Substitutions in a nanobody against a DUF86 domain-containing protein

The target was a DUF86 domain-containing protein from Bacteroidales, possibly a single domain of it: MREKVRDKGRLEHILEQLQNVESFLSGKTLADLQADKILQYAVIKSIEIIGEAAYMLSNEFRTQHSEVEWDGIIRMRHVLVHGYYQISVPLVWSIIEEDLPSFKEQIVKLLEITNTSRQTF

The starting binder was a nanobody of 119 residues: QWQLVESGGGLVQAGGSLRLSCTASGFSVSAYLMGWYRQTAGNEREWVAFIYGQRSKAYADSVKGRFTISRDNAKNTVYLQMNSLKPEDTAVYYCAALIDEDGVVEWYWGQGTPVTVSS

A model of the two together, with the target as the first chain:
Amino acid sequence: MREKVRDKGRLEHILEQLQNVESFLSGKTLADLQADKILQYAVIKSIEIIGEAAYMLSNEFRTQHSEVEWDGIIRMRHVLVHGYYQISVPLVWSIIEEDLPSFKEQIVKLLEITNTSRQTF
Amino acid sequence: QWQLVESGGGLVQAGGSLRLSCTASGFSVSAYLMGWYRQTAGNEREWVAFIYGQRSKAYADSVKGRFTISRDNAKNTVYLQMNSLKPEDTAVYYCAALIDEDGVVEWYWGQGTPVTVSS
């Protein structure tokens, strides 16, 4: 029971940061991201928080919902720390455009499931 | 033990194509940042391409539109399809992975596969 409450809170934090990334990049292009170091840091920080929150999910929760590629989401933060000098801004952009939208849909579905489970006490 | 083994290099004429393969053992290519670098004599390794997550790919400007990175998770293999090759693409090509183990994150490299593009 306490693990389910903590896992819900972590899912909510992940969703908040996904929404933050969308907000930061609203109306922006890859060229805008390449030119704006402050925007790069804001996006990178949000991705770090997402990875950390996913890492802190219970092993039971991650195993139960293995349709999500949790290891890849968790390791995104390592890309930012160690690849900072070697990773191109286009890869960060591609992650946001190509991987995060489907991950966001998965998080929304998981939150719906968690809320529905609470209805049956 | 982690290993990266490249293959598919060789001699090819300008305008030709090659496909490089990188087979990993000890870890899943789907879980890590995978990429290709290349190196000419006397120079540092130059980034060529990355693949990450389910769909994310990135390329150096010098190879965009000519090279395609891809992955076959069932074979645990990353590919670099190189089309419209130019003499300046001549290099030793290295597969690379950014590996996390015990809180230490490091780049791991294959042995390299030589590519020579003749005019």

The site was mostly helical. It included a target stretch carrying Arg75, Met76, His78 and Val79, another carrying Pro90, Leu91, Ser94, Ile95 and Asp99, and loop residues such as Glu69 and Ser88. Residues are numbered sequentially along each chain, without an antibody scheme. Every structure and outcome here came from a model's prediction, and none from a laboratory measurement. Each mutant was compared with the parent sequence, meaning the best design up to that point, and only improvements were carried forward.

The first mutant changed binder Ser30 to Arg in CDR1, where the serine had no stable contact with the target. Against the parent sequence, it was predicted to bind better. Arg30 formed a salt bridge with target Glu69, probably because the long, positive side chain could reach a carboxylate that serine could not. The substitution was kept.

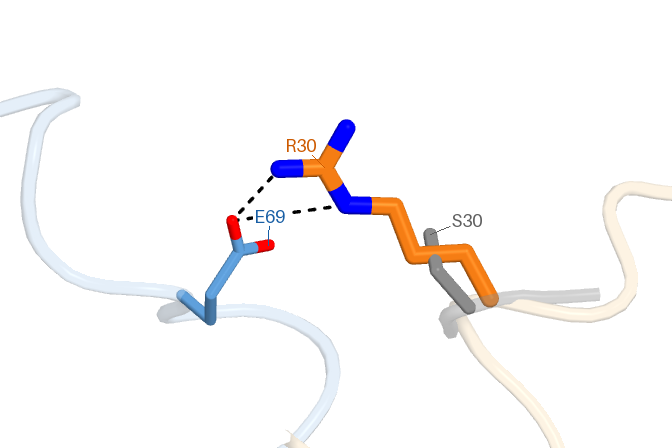
Ser30 to Arg beside target Glu69, with the old side chain in gray, the new one in orange and target residues in blue. Only one of the repeated predictions is pictured each time, with dashes for its possible hydrogen bonds; the discussion ignores those that don't recur across predictions.

Binder Trp107, in CDR3, lay against target His82 in the new parent sequence and was changed to Leu. According to the model, this likely diminished binding greatly. No reliable bound arrangement emerged, so new contacts could not be read. Leucine may have been a poor replacement for a broad aromatic face against the histidine.

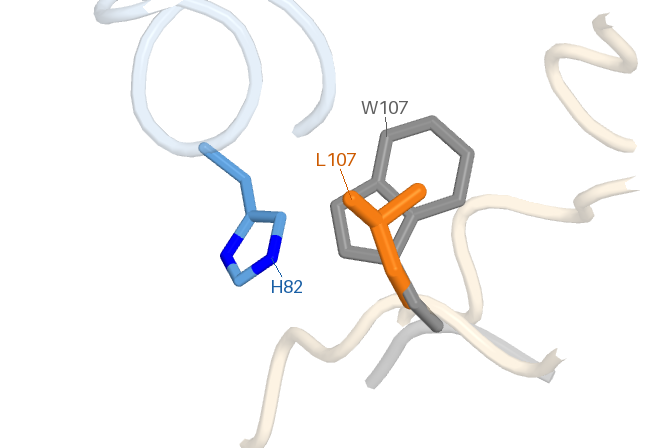
Trp107 to Leu, shown with target His82.

In CDR2, binder Ala58 rested against target Pro90 and Leu91 and was changed to Phe. This mutant was predicted to associate far less readily than the parent sequence. The model could not place it with confidence, which suggested that a ring did not fit where a methyl group had met the helix.

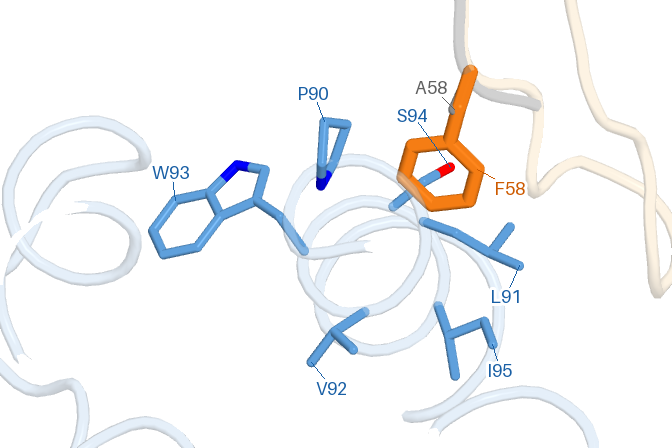
Ala58 to Phe, overlaid on the parent's pose, with target Pro90 through Ile95.

Binder Trp107 to Thr put a small polar residue in place of the ring that touched target His82. In the prediction it appeared highly detrimental to binding, and the complex was poorly defined. Since neither leucine nor threonine served, the size or flat shape of tryptophan probably mattered.

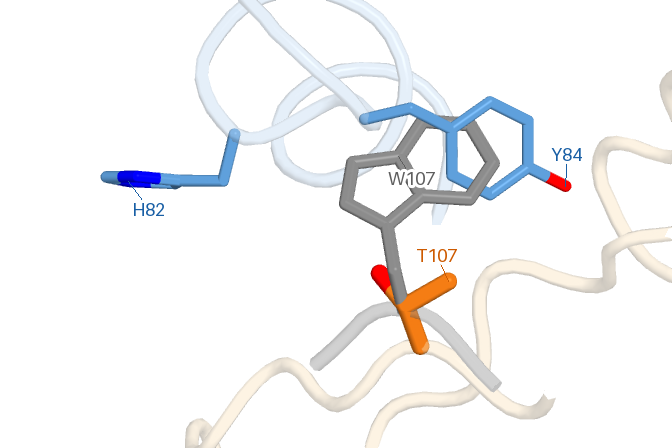
Trp107 to Thr, shown with target His82 and Tyr84.

Binder Gly53, in CDR2, only grazed target Asp99 and was changed to Lys. Were the binder to take on this substitution, the expected result would be a large loss of binding. There was no dependable pose to inspect. Although acidic residues lay nearby, lysine may have had to bury its charge without pairing it well.

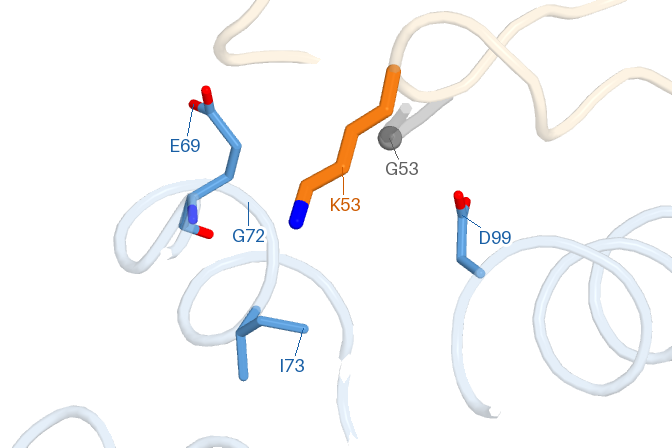
Gly53 to Lys, overlaid on the parent's pose, with target Glu69, Gly72, Ile73 and Asp99.

Binder Lys57 to His altered a CDR2 residue whose backbone made a hydrogen bond to target Ser94. Computed binding strength seemed lower than for the parent sequence. His57 kept the same backbone bond, so the contacts did not explain the decline.

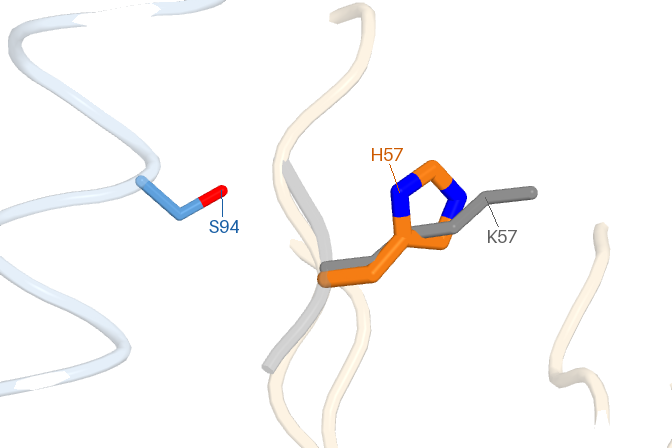
Lys57 to His, shown with target Ser94.

Binder Ser56, also in CDR2, was changed to Phe. The serine sat against target Ser94 and Ile95, hydrogen-bonded to their backbone, and bonded to Asp99 through both its side chain and its backbone. Set against the parent sequence, the mutant was predicted to be far worse, and its placement was uncertain. Phenylalanine removed the hydroxyl and probably crowded a close polar junction.

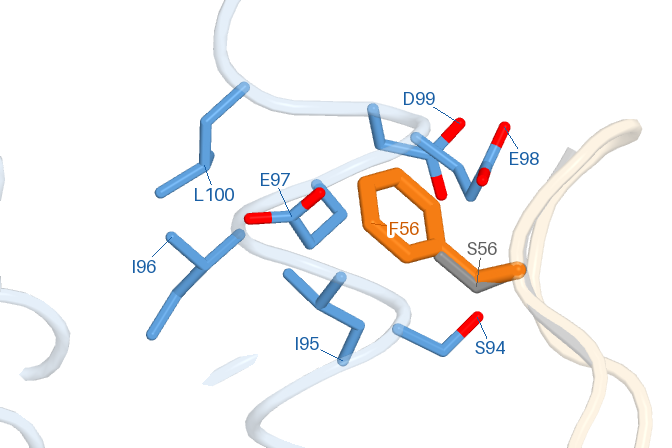
Ser56 to Phe, overlaid on the parent's pose, with target Ser94 through Leu100.

Binder Arg30 to Met exchanged the salt-bridge partner of target Glu69 for a long, neutral residue. The model indicated that this likely weakened binding. Met30 still touched Glu69, and the backbone of binder Ala31 gained a hydrogen bond to target Arg75, but the salt bridge was gone. Arginine had outranked both serine and methionine, suggesting that its charge mattered beyond its reach.

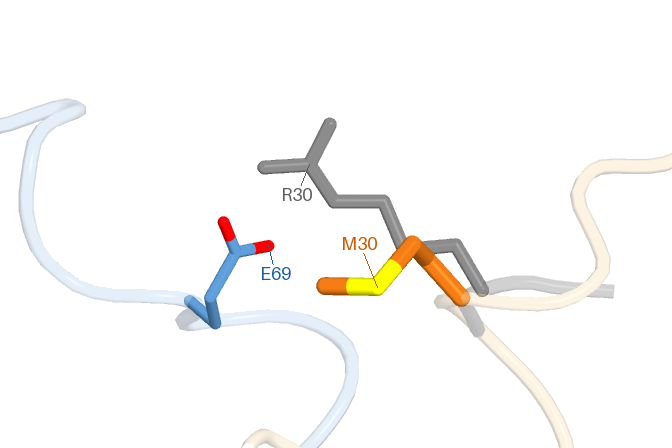
Arg30 to Met, shown with target Glu69.

In CDR3, binder Leu98 lightly brushed target His78, Val79 and His82 and was changed to His. The mutant was modelled as associating less readily than the parent sequence. His98 kept only faint contact with His78 and Val79. A more polar, rigid side chain may have suited the surface around the valine less well, though such small contact changes were weak evidence.

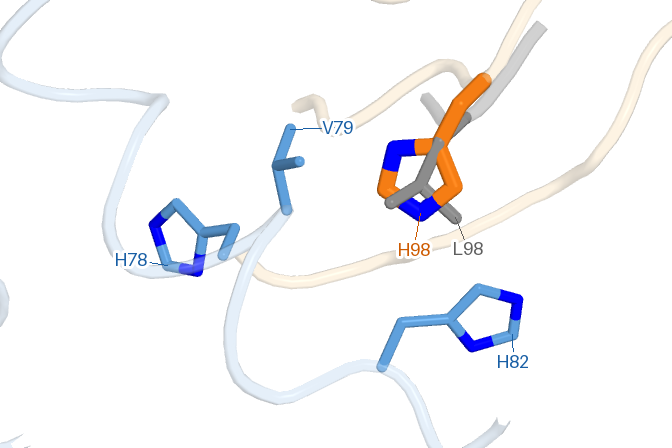
Leu98 to His, shown with target His78, Val79 and His82.

Binder Ala31 to Arg lengthened a CDR1 residue that had marginal contact with target Arg75. It appeared beneficial to predicted binding. Arg31 made a salt bridge with target Asp71, while coming close to the like charge of Arg75. Binder Tyr32 lost its hydrogen bond to Arg75, and binder Ser56 lost its backbone bond to target Asp99. The new charge pair apparently outweighed these costs, and Arg31 joined Arg30 in the parent sequence.

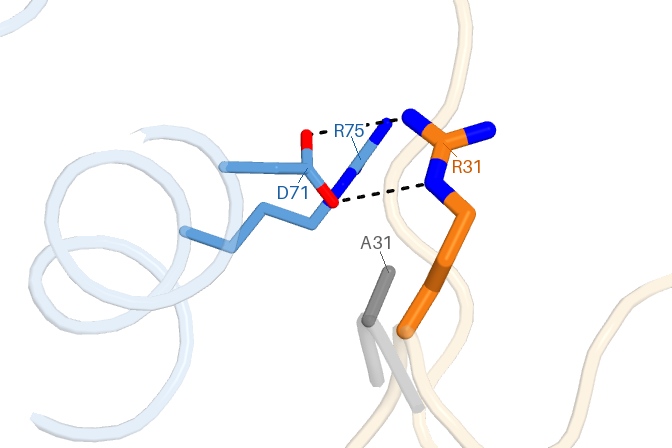
Ala31 to Arg, shown with target Asp71 and Arg75.

Binder Tyr52, in CDR2, was changed to His. The tyrosine hydrogen-bonded to the backbone of target Gly72 and Met76 and nestled against Met76, Val79 and Ile95. Adopting this substitution would, by the prediction, bring a severe loss of binding. The model settled on no trustworthy complex. The shorter, more polar histidine probably could not both cover the hydrophobic patch and reach the backbone.

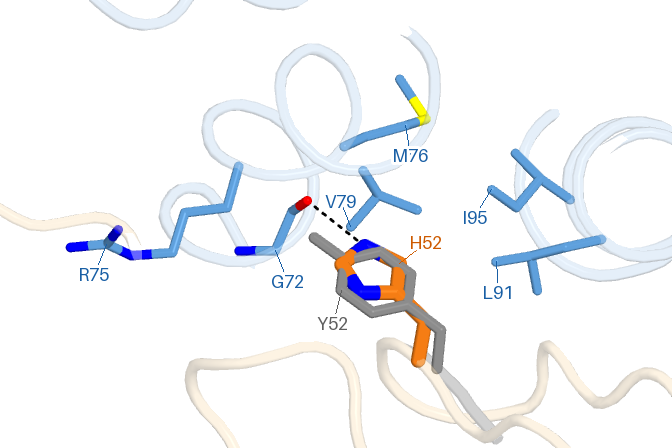
Tyr52 to His, shown with target Gly72, Arg75, Met76, Val79, Leu91 and Ile95.

Binder Gly53 to Ala added a methyl group where glycine just reached target Asp99. Modelled binding strength seemed below that of the parent sequence. Ala53 still scarcely touched Asp99, and binder Ser56 regained its backbone bond to that residue. These contacts did not account for the result, although alanine may have restricted the loop without adding useful packing.

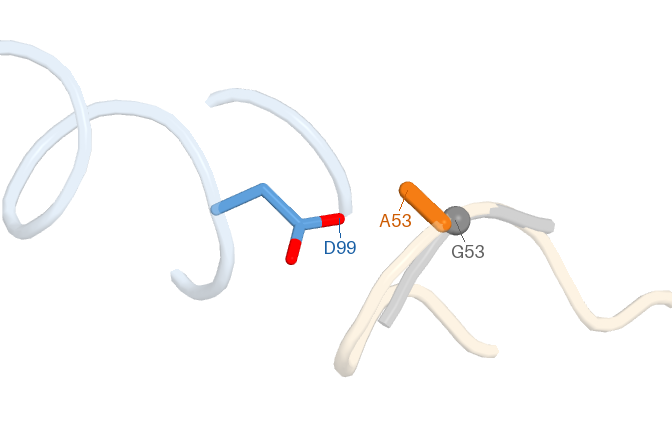
Gly53 to Ala, shown with target Asp99.

Binder Phe50 to Tyr added a hydroxyl to a CDR2 ring that leaned on target Ser88 and Leu91. Relative to the parent sequence, the computed outcome was much worse, with no convincing bound pose. One possibility was that the hydroxyl lacked either room or a hydrogen-bond partner.

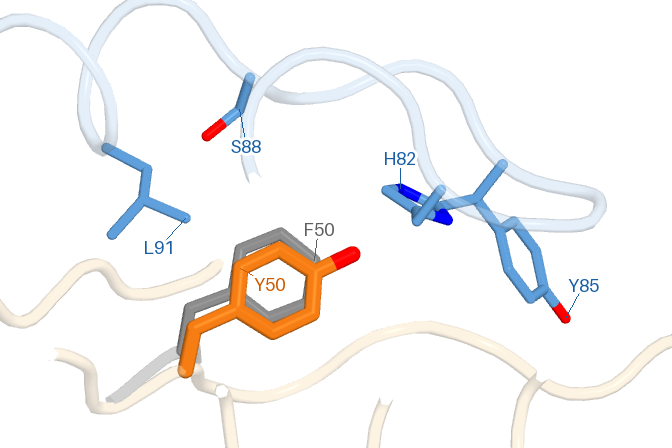
Phe50 to Tyr, shown with target His82, Tyr85, Ser88 and Leu91.

Binder Gly53 to Asn placed an amide at the glancing contact with target Asp99. By the model's account, it likely reduced binding. Asn53 hydrogen-bonded to Asp99, but its binder neighbours gave up contacts: Gln54 its packing against target Glu69, Arg55 its backbone bond to Asp99, and Ser56 its bond to the backbone of target Ser94. The new bond seemed to come at the expense of the loop's overall fit.

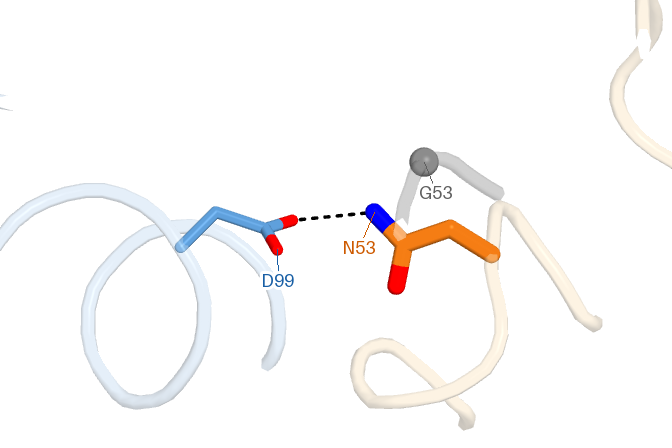
Gly53 to Asn, shown with target Asp99.

Binder Gly53 to Phe introduced an aromatic ring where glycine had hardly met target Asp99. This mutant was predicted to associate more readily than the parent sequence. Phe53 packed against target Glu69, Gly72, Ile73, Met76 and Asp99. Binder Arg31 gained packing against target Arg75, while binder Ser56 recovered its backbone bond to Asp99 and lost its bond to the backbone of target Ser94. The ring probably filled a partly hydrophobic hollow, repaying the loss of glycine as lysine, alanine and asparagine had not. Phe53 was carried forward.

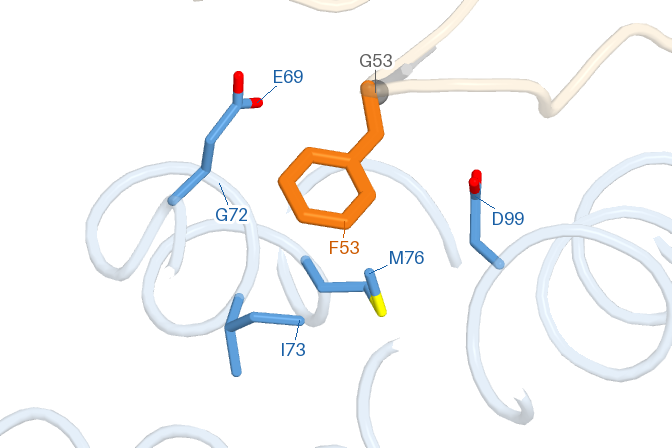
Gly53 to Phe, shown with target Glu69, Gly72, Ile73, Met76 and Asp99.

Binder Tyr32 to Arg changed a CDR1 residue that by then only skimmed target Arg75. It appeared harmful to modelled binding. Arg32 put a positive charge near Arg75, which lost both its packing with binder Arg31 and its salt bridge with binder Glu101. Repulsion was the likely cause since, unlike Arg31, this arginine found no acidic partner on the target.

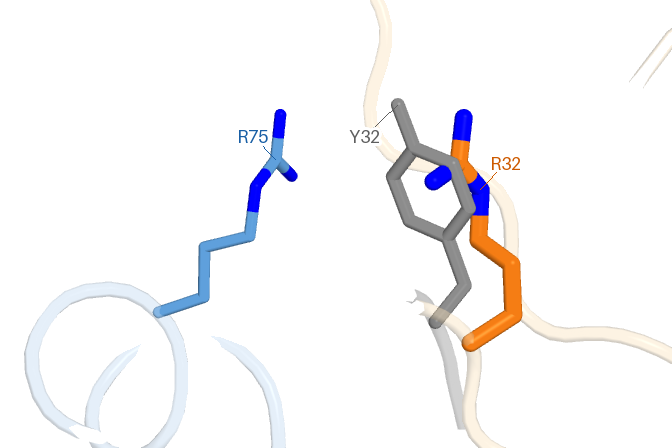
Tyr32 to Arg, shown with target Arg75.

The best design overall combined Ser30 to Arg, Ala31 to Arg and Gly53 to Phe. It ranked far above the start in predicted binding, and its interface was modelled with confidence.

Its sequence was: QWQLVESGGGLVQAGGSLRLSCTASGFSVRRYLMGWYRQTAGNEREWVAFIYFQRSKAYADSVKGRFTISRDNAKNTVYLQMNSLKPEDTAVYYCAALIDEDGVVEWYWGQGTPVTVSS

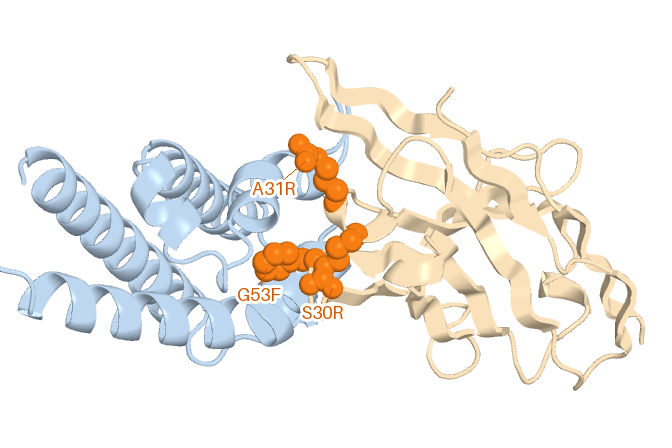
The whole final complex, with the target in pale blue, the binder in pale orange, and binder Arg30, Arg31 and Phe53 as orange spheres.

The predictions favored a binder with an aromatic core in CDR2: Phe50 against target His82, Ser88 and Leu91, Tyr52 against Met76 and Val79 with a bond to the Gly72 backbone, and Phe53 against Gly72, Ile73 and Met76. Beside this core they favored small residues, with binder Ser56 bonding to target Ile95 and Asp99 and binder Ala58 fitting against target Pro90 and Leu91. In CDR3 they preferred the large ring of Trp107 on target His82 and the nonpolar Leu98 on target Val79. Charges did best when paired, as binder Arg30 and Arg31 were with target Glu69 and Asp71. Binder Arg55 also paired with target Asp99, and binder Asp100 and Glu101 with target Arg75, though these positions were never varied.

The changes to avoid, on the same predictions, were bulky rings at binder positions 56 and 58, smaller side chains at 52 and 107, a hydroxyl on the ring at 50, histidine at 57 or 98, lysine, alanine or asparagine at 53, and an unpaired positive charge beside target Arg75.